Mutating a nanobody against ferrous iron transport protein A

The target, ferrous iron transport protein A from a Bacillota bacterium: MNLLAAFPGKRYIVLKIKDAKVRQQANSLGIGEGEDVYCVARQKGGPVIIGSGGQLVAVGGEVARSIQIAPLRTKRK

The starting nanobody: QVQLQESGGGLVQPGGSLRLSCAASGSISSFRRMGWYRQPPGKQREWVATITRTDEIFYADSVKGRFAISRDNAKNTVYLQMNDLKPEDTAVYYCNARDWPISSWGQGTQVTVSS

A model of the two together, with the target as the first chain:
């Protein structure tokens, strides 16, 4: 699945960012392959808001579509 | 604060195998995830493999089917079994432990695959 399909309140691991330019842009935002992210919010037709490394980052729809993710299992508190 | 030390690197011929170890100075069971990264000569560091606290395992496409990550919490050690090694696997391999805001890196171990 890609980051555009993330649900608020769920955690994901970034598996692959195919395009080198997109990967460099994502890395500058603190998003890289092998890193986990937390989906905070998603705006209608707009960016995906994620937490990465303790920062909130808005990821535009085109970039989010290019980021391959997998869901992580959620543990009860 | 956890200190990490990689070992097991070396010179190996193509098709060979190596097992890397990452020994921690303290408990690793509390970290959300641990993983391996590598930095090939003259290139940026790239992700290799991740194991989560719940034993979910993920690999970069370039190593799937050849590398295996594992963990022994009793020994506070993470392993990377590397099989069918290729020249493009030549890199300094780093162990990483993460549970924000904590991020710990080892010093790295050199792996060289050359005939």
């Amino acid at each position: 699945m890609n980051l555009l399909a993330a649900f608020p309140g769920k955690r994901y691991i970034v598996l692959k960012i195919k395009d080198a330019k997109v990967r460099q842009q994502a890395n500058s935002l603190g998003i890289g392959e092998g890193e986990d992210v937390y989906c905070v919010a998603r705006q209608k037709g707009g960016p995906v808001i994620i937490g990465s490394g303790g920062q909130l980052v808005a990821v535009g729809g085109e970039v989010a579509r290019s980021i391959q993710i997998a869901p992580l299992r959620t543990k009860r508190k | 604060q956890v200190q990490l030390q990689e070992s097991g690197g070396g010179l190996v011929q193509p098709g060979g195998s190596l097992r890397l170890s990452c020994a921690a100075s303290g408990s690793i069971s509390s970290f959300r995830r641990m993983g391996w990264y590598r930095q090939p000569p003259g290139k940026q560091r790239e992700w290799v493999a991740t194991i989560t606290r719940t034993d979910e395992i993920f690999y970069a496409d370039s190593v799937k089917g050849r590398f295996a990550i594992s963990r022994d919490n009793a020994k506070n050690t993470v392993y990377l079994q590397m099989n069918d090694l290729k020249p493009e696997d030549t890199a300094v391999y780093y162990c990483n432990a993460r549970d924000w805001p904590i991020s710990s890196w080892g010093q790295g171990t050199q792996v060289t695959v050359s005939s």

The site spans strands bearing hydrophobic Ile13 and Leu15 and acidic Glu35 and Asp36, together with a largely basic loop from Leu72 to Arg76. All structures and binding effects here are computed predictions, not experimental findings.

Residues spelled out in full belong to the binder, and three-letter names denote the target unless stated otherwise. Numbering is sequential along each chain. Each step mutates the template, the best design so far.

Step 1. The mutations are threonine 50 to serine and glutamate 56 to valine, both in CDR2. The threonine rests against Ile13, while the glutamate contacts Leu72 and binds Arg73 through a salt bridge and a backbone hydrogen bond. These changes greatly decrease predicted affinity, and the template stays. No reliable pose emerges, but valine cannot supply those polar bonds and serine offers Ile13 less surface.

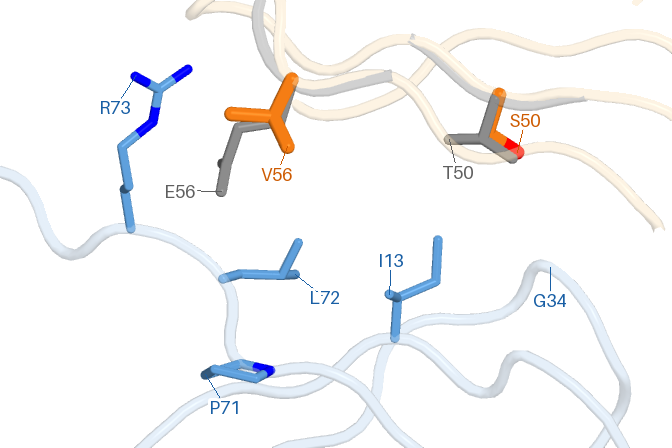
Threonine 50 to serine and glutamate 56 to valine, overlaid on the earlier pose near Ile13 and Arg73, with old side chains gray, new ones orange and target residues blue. In every panel, a dashed line is a polar contact in that particular model; only those that persist from model to model count as bonds in the text.

Step 2. Arginine 33 to glutamate, in CDR1, accompanies threonine 54 to serine, in CDR2. The arginine forms salt bridges with Glu35 and Asp36 and bonds to the Gly34 backbone; the threonine's backbone bonds to Arg73. The predicted effect is much weaker binding, so neither is kept. The pose is uncertain, though repulsion between the new glutamate and the acidic pair is plausible.

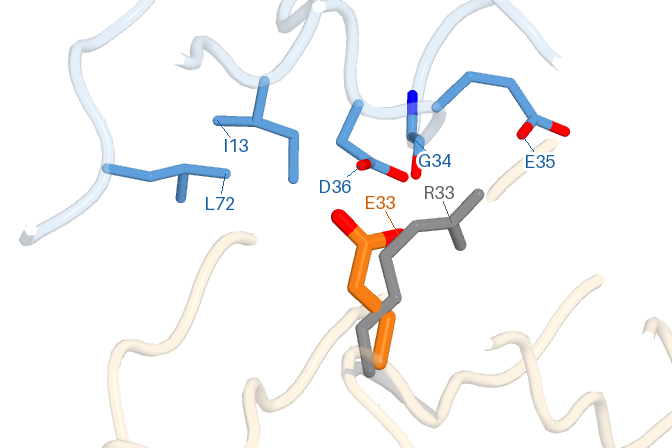
Arginine 33 to glutamate, overlaid on the earlier pose near Glu35 and Asp36.

Step 3. The same residues, with the same contacts, change again: arginine 33 to asparagine and threonine 54 to glutamine. With these swapped in, the binder is expected to bind much like the template, which stays. Asparagine hydrogen-bonds to Asp36, and glutamine only grazes Arg73 and Thr74. A neutral donor apparently can stand in for the positive charge.

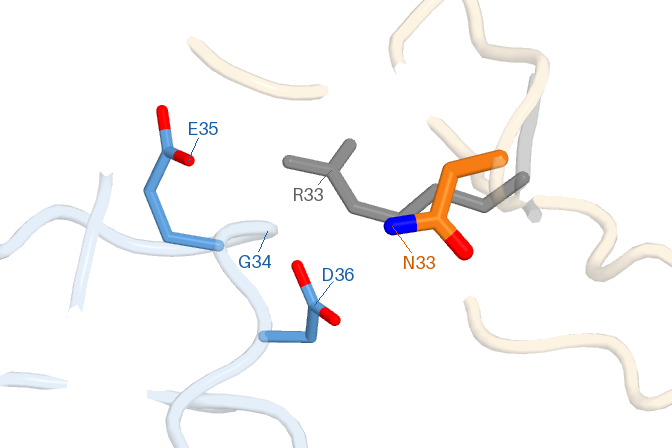
Arginine 33 to asparagine, beside Gly34, Glu35 and Asp36.

Step 4. Arginine 33 to lysine alters the residue facing the acidic pair, and arginine 53 to aspartate replaces a CDR2 residue with no steady contact. The predicted effect on binding is positive, and this becomes the template. Lysine retains the Gly34 bond and Asp36 salt bridge, while aspartate lies against Lys75. Trading positive for negative charge beside the basic loop may help, although neither mutation is tested alone.

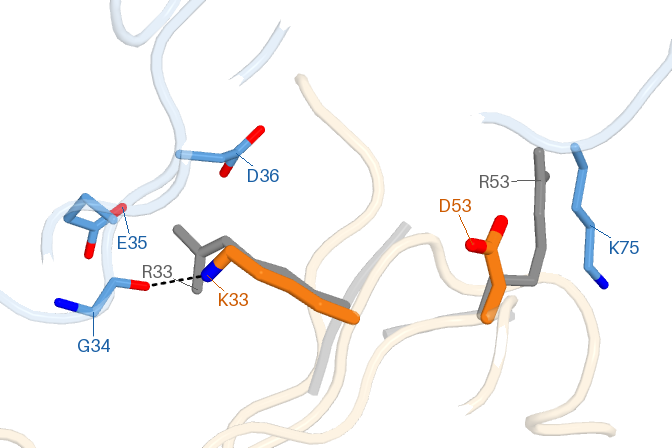
Arginine 33 to lysine and arginine 53 to aspartate, with Gly34, Asp36 and Lys75.

Step 5. Aspartate 53 to glutamate lengthens the side chain touching Lys75, and arginine 98 to tyrosine replaces a CDR3 residue salt-bridged to Glu35. The pair scarcely alters predicted affinity and is not adopted. Glutamate still touches Lys75, while tyrosine merely brushes Asp36 and Gly53, suggesting that this salt bridge is dispensable.

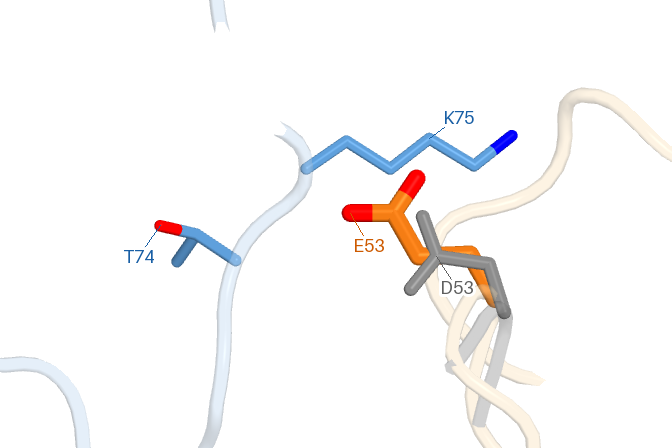
Aspartate 53 to glutamate, near Thr74 and Lys75.

Step 6. Serine 29 to arginine, in CDR1, joins phenylalanine 58 to histidine, in CDR2. The serine grazes Lys75; the phenylalanine covers Ile13, Leu15, Ala70 and Leu72. Binding is predicted to get weaker, and the template stands. Arginine finds no stable partner, and histidine keeps only Ile13 and Leu15. Its smaller, more polar ring probably suits this hydrophobic patch less well.

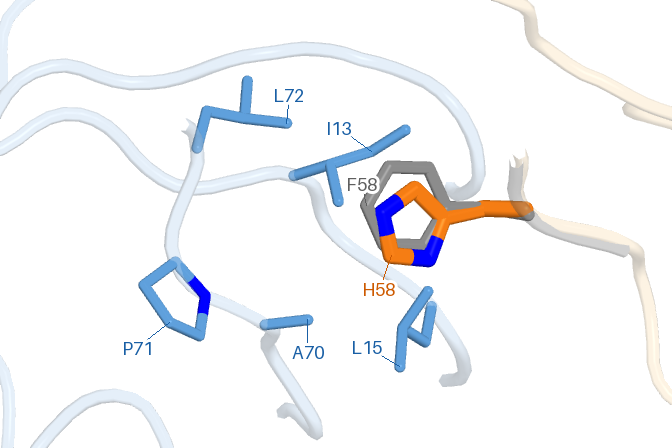
Phenylalanine 58 to histidine, with Ile13, Leu15, Ala70 and Leu72.

Step 7. The mutations, both in CDR2, are threonine 52 to serine and threonine 54 to valine. The first threonine skims Leu72, and the second lies against Arg73 and Lys75. The result is a stronger predicted binder, which becomes the template. Serine hydrogen-bonds to the Arg73 backbone, and valine adds contact with Thr74, as do binder residues 32 and 53. A closer fit along the loop may explain the gain.

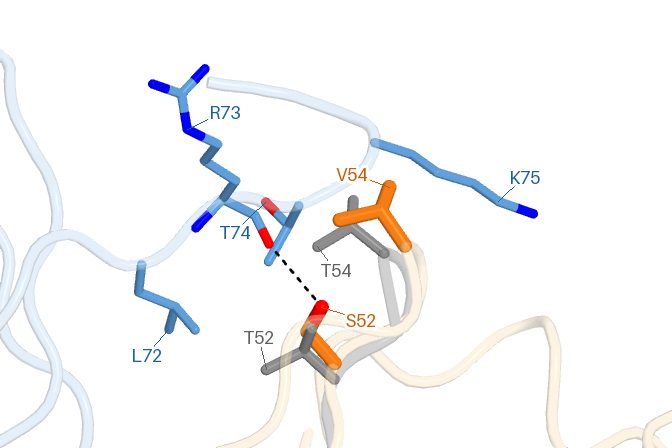
Threonine 52 to serine and threonine 54 to valine, along Leu72 to Lys75.

Step 8. Arginine 32 to leucine, in CDR1, comes with glutamate 56 to glutamine. The arginine touches Thr74 but sits near the like charges of Arg11 and Arg76; the glutamate forms a salt bridge and a backbone hydrogen bond with Arg73. The modelled effect on binding is positive, and both enter the template. Leucine nestles against Asp36, Leu72, Thr74 and Arg76. Glutamine gives up the salt bridge but bonds to the backbones of Pro71 and Arg73. Relief of repulsion and added hydrogen bonding could both contribute.

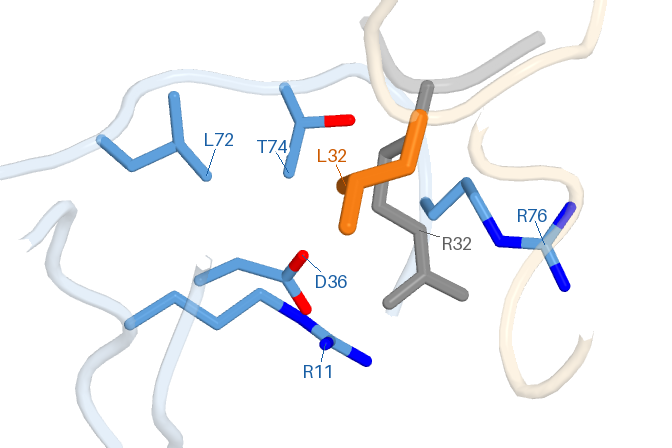
Arginine 32 to leucine, among Arg11, Asp36, Leu72, Thr74 and Arg76.

Step 9. Leucine 32 to lysine replaces that well-packed residue, and tryptophan 100 to tyrosine changes a CDR3 residue whose backbone bonds to Arg76. Together they decrease predicted affinity and are dropped. Lysine touches Thr74 and bonds to the Lys75 backbone but loses the other packing, while tyrosine holds no lasting contact. Returning positive charge to this basic neighborhood is a plausible cost.

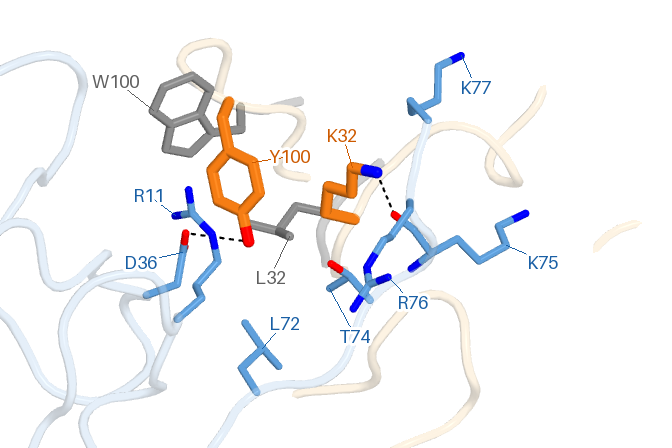
Leucine 32 to lysine and tryptophan 100 to tyrosine, near Asp36, Thr74, Lys75 and Arg76.

Step 10. Serine 29 to tryptophan is paired with arginine 98 to phenylalanine. The serine lightly touches Lys75, and the arginine now forms a salt bridge with Asp36. The expected effect is weaker binding, so the template stays. Tryptophan gains no steady contact, and phenylalanine meets Asp36 without pairing charges. Since tyrosine at 98 was tolerated earlier, bulk at 29 may be the greater problem.

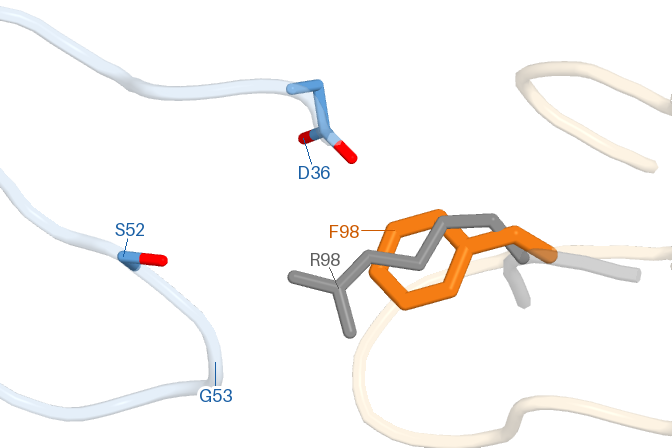
Arginine 98 to phenylalanine, near the target's Asp36, Ser52 and Gly53.

Step 11. Serine 52 to threonine and valine 54 to threonine reverse step 7. The serine bonds to the Arg73 backbone, and the valine contacts Arg73 through Lys75. The binder ends up predicted to bind about as well as the template, which is retained. Threonine 52 loses the backbone bond, but threonine 54 makes one. This may compensate, and the earlier gain seems to depend on context.

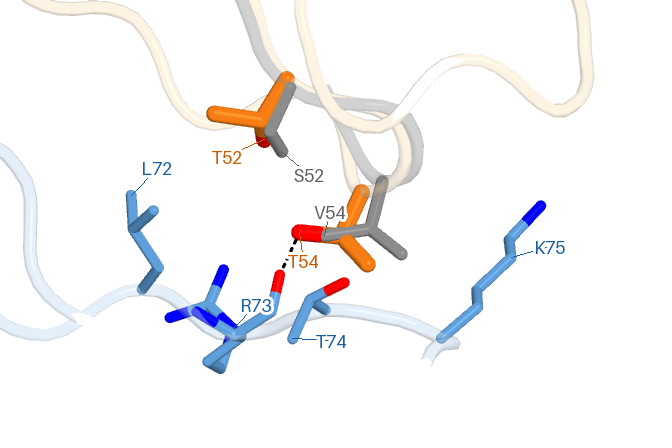
Serine 52 to threonine and valine 54 to threonine, along Leu72 to Lys75.

Step 12. Serine 52 to glycine and arginine 98 to leucine replace residues bonded to Arg73 and Asp36, respectively. The computed effect on binding is roughly neutral, and neither is kept. Glycine makes no steady contact, leucine hardly reaches Asp36, and lysine 33 also loses its salt bridge. The contacts do not explain why these losses cost so little.

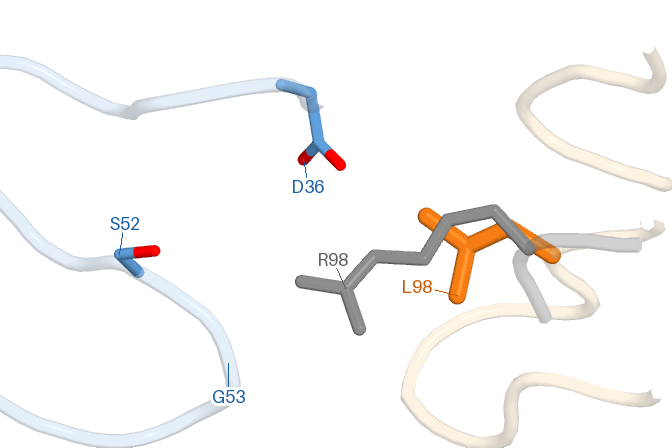
Arginine 98 to leucine, near the target's Asp36, Ser52 and Gly53.

Step 13. Serine 52 to threonine is combined with tryptophan 100 to tyrosine. The serine bonds to the Arg73 backbone, and the tryptophan's backbone to Arg76. The changes leave predicted affinity about the same, and the template stands. Both bonds survive, and threonine also contacts Leu72. Tolerance of tyrosine here points to lysine 32 as the likelier cause in step 9.

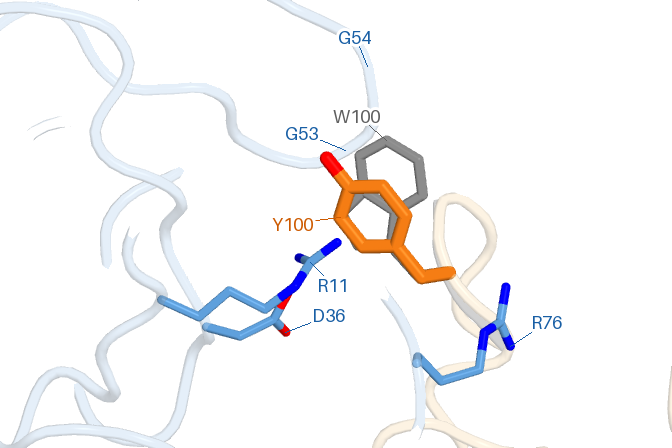
Tryptophan 100 to tyrosine, near Arg11, Asp36, Gly53 and Arg76.

Step 14. Aspartate 53 to serine and valine 54 to alanine shorten neighboring side chains. The aspartate hydrogen-bonds to Thr74 and the Lys75 backbone; the valine lies along Arg73 to Lys75. Binding is computed to be neither stronger nor weaker, so the template stays. Serine keeps the Lys75 bond, and alanine still touches Arg73 and Thr74. Negative charge at 53 thus appears unnecessary.

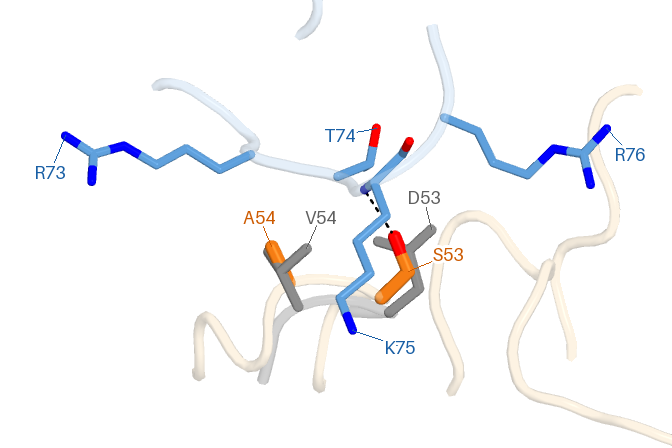
Aspartate 53 to serine and valine 54 to alanine, along Arg73 to Arg76.

Step 15. Threonine 50 to phenylalanine and serine 52 to glutamine enlarge residues that touch Ile13 and the Arg73 backbone, respectively. The result is a far weaker predicted binder, which is set aside. Phenylalanine contacts Ile13 and Leu72, and glutamine keeps the backbone bond, but the pose shifts. Leucine 32 loses Asp36, Leu72 and Thr74, and lysine 33 approaches the like charge of Arg11. The added bulk probably displaces the binder.

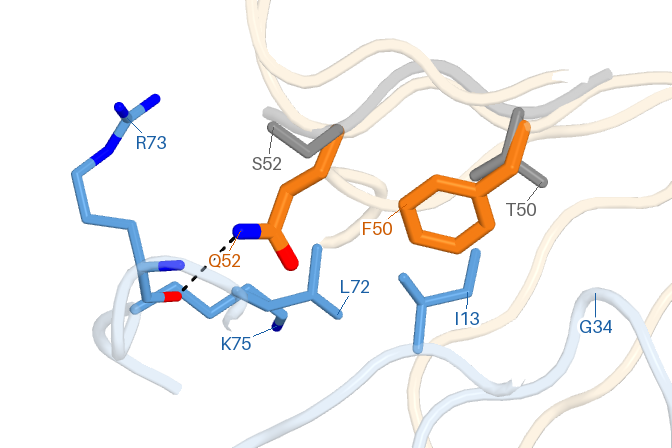
Threonine 50 to phenylalanine and serine 52 to glutamine, near Ile13, Leu72 and Arg73.

Step 16. The mutations are lysine 33 to tyrosine and glutamine 56 to leucine. The lysine bonds to the Gly34 backbone and pairs with Asp36; the glutamine bonds to the Pro71 and Arg73 backbones. The predicted effect on binding is strongly negative, and the template stays. Tyrosine hydrogen-bonds to Asp36 and touches Leu72 but loses Gly34, while leucine only rests against Arg73. As in step 1, losing hydrogen bonds at 56 is a plausible cause, though a bulky ring at 33 may share responsibility.

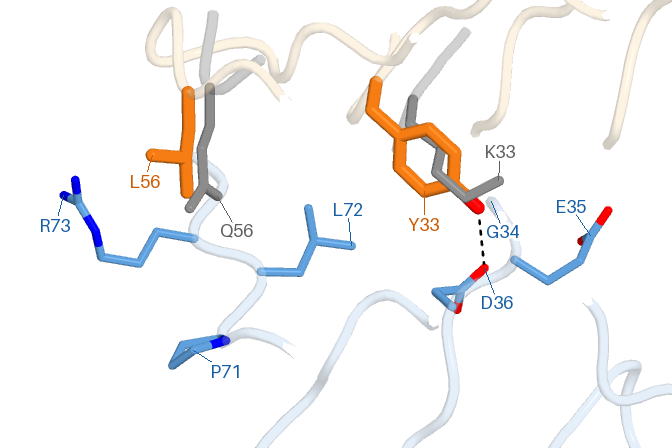
Lysine 33 to tyrosine and glutamine 56 to leucine, near Gly34, Asp36, Pro71 and Arg73.

The best design combines steps 4, 7 and 8. Its interface is confidently modelled, and it is predicted to bind far better than the starting nanobody.

The final sequence: QVQLQESGGGLVQPGGSLRLSCAASGSISSFLKMGWYRQPPGKQREWVATISDVDQIFYADSVKGRFAISRDNAKNTVYLQMNDLKPEDTAVYYCNARDWPISSWGQGTQVTVSS

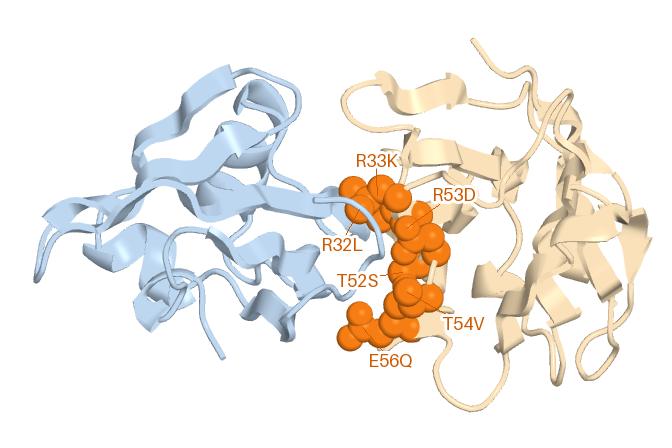
The final complex, with the target pale blue, the binder pale orange and side chains that differ from the start as orange spheres.

Because the mutations come in pairs, individual preferences remain inferences. The predictions favor phenylalanine 58 over the hydrophobic patch around Ile13 and Leu15, with threonine 50 alongside. Facing Gly34 to Asp36, position 33 suits a slender hydrogen-bond donor such as lysine. Along the basic loop, they favor uncharged leucine at 32, a small residue at 52 and a polar side chain at 56, such as glutamine, that reaches the target's backbone. Framework tyrosine 37, tryptophan 47 and aspartate 61 also contact the target but are untested.

Positions 53, 54, 98 and 100 appear more tolerant. The predictions argue against positive charge at 32 and perhaps 53, an acid or aromatic ring at 33, an aliphatic side chain at 56, a smaller polar ring at 58, and added bulk at 29 or at 50 and 52 together.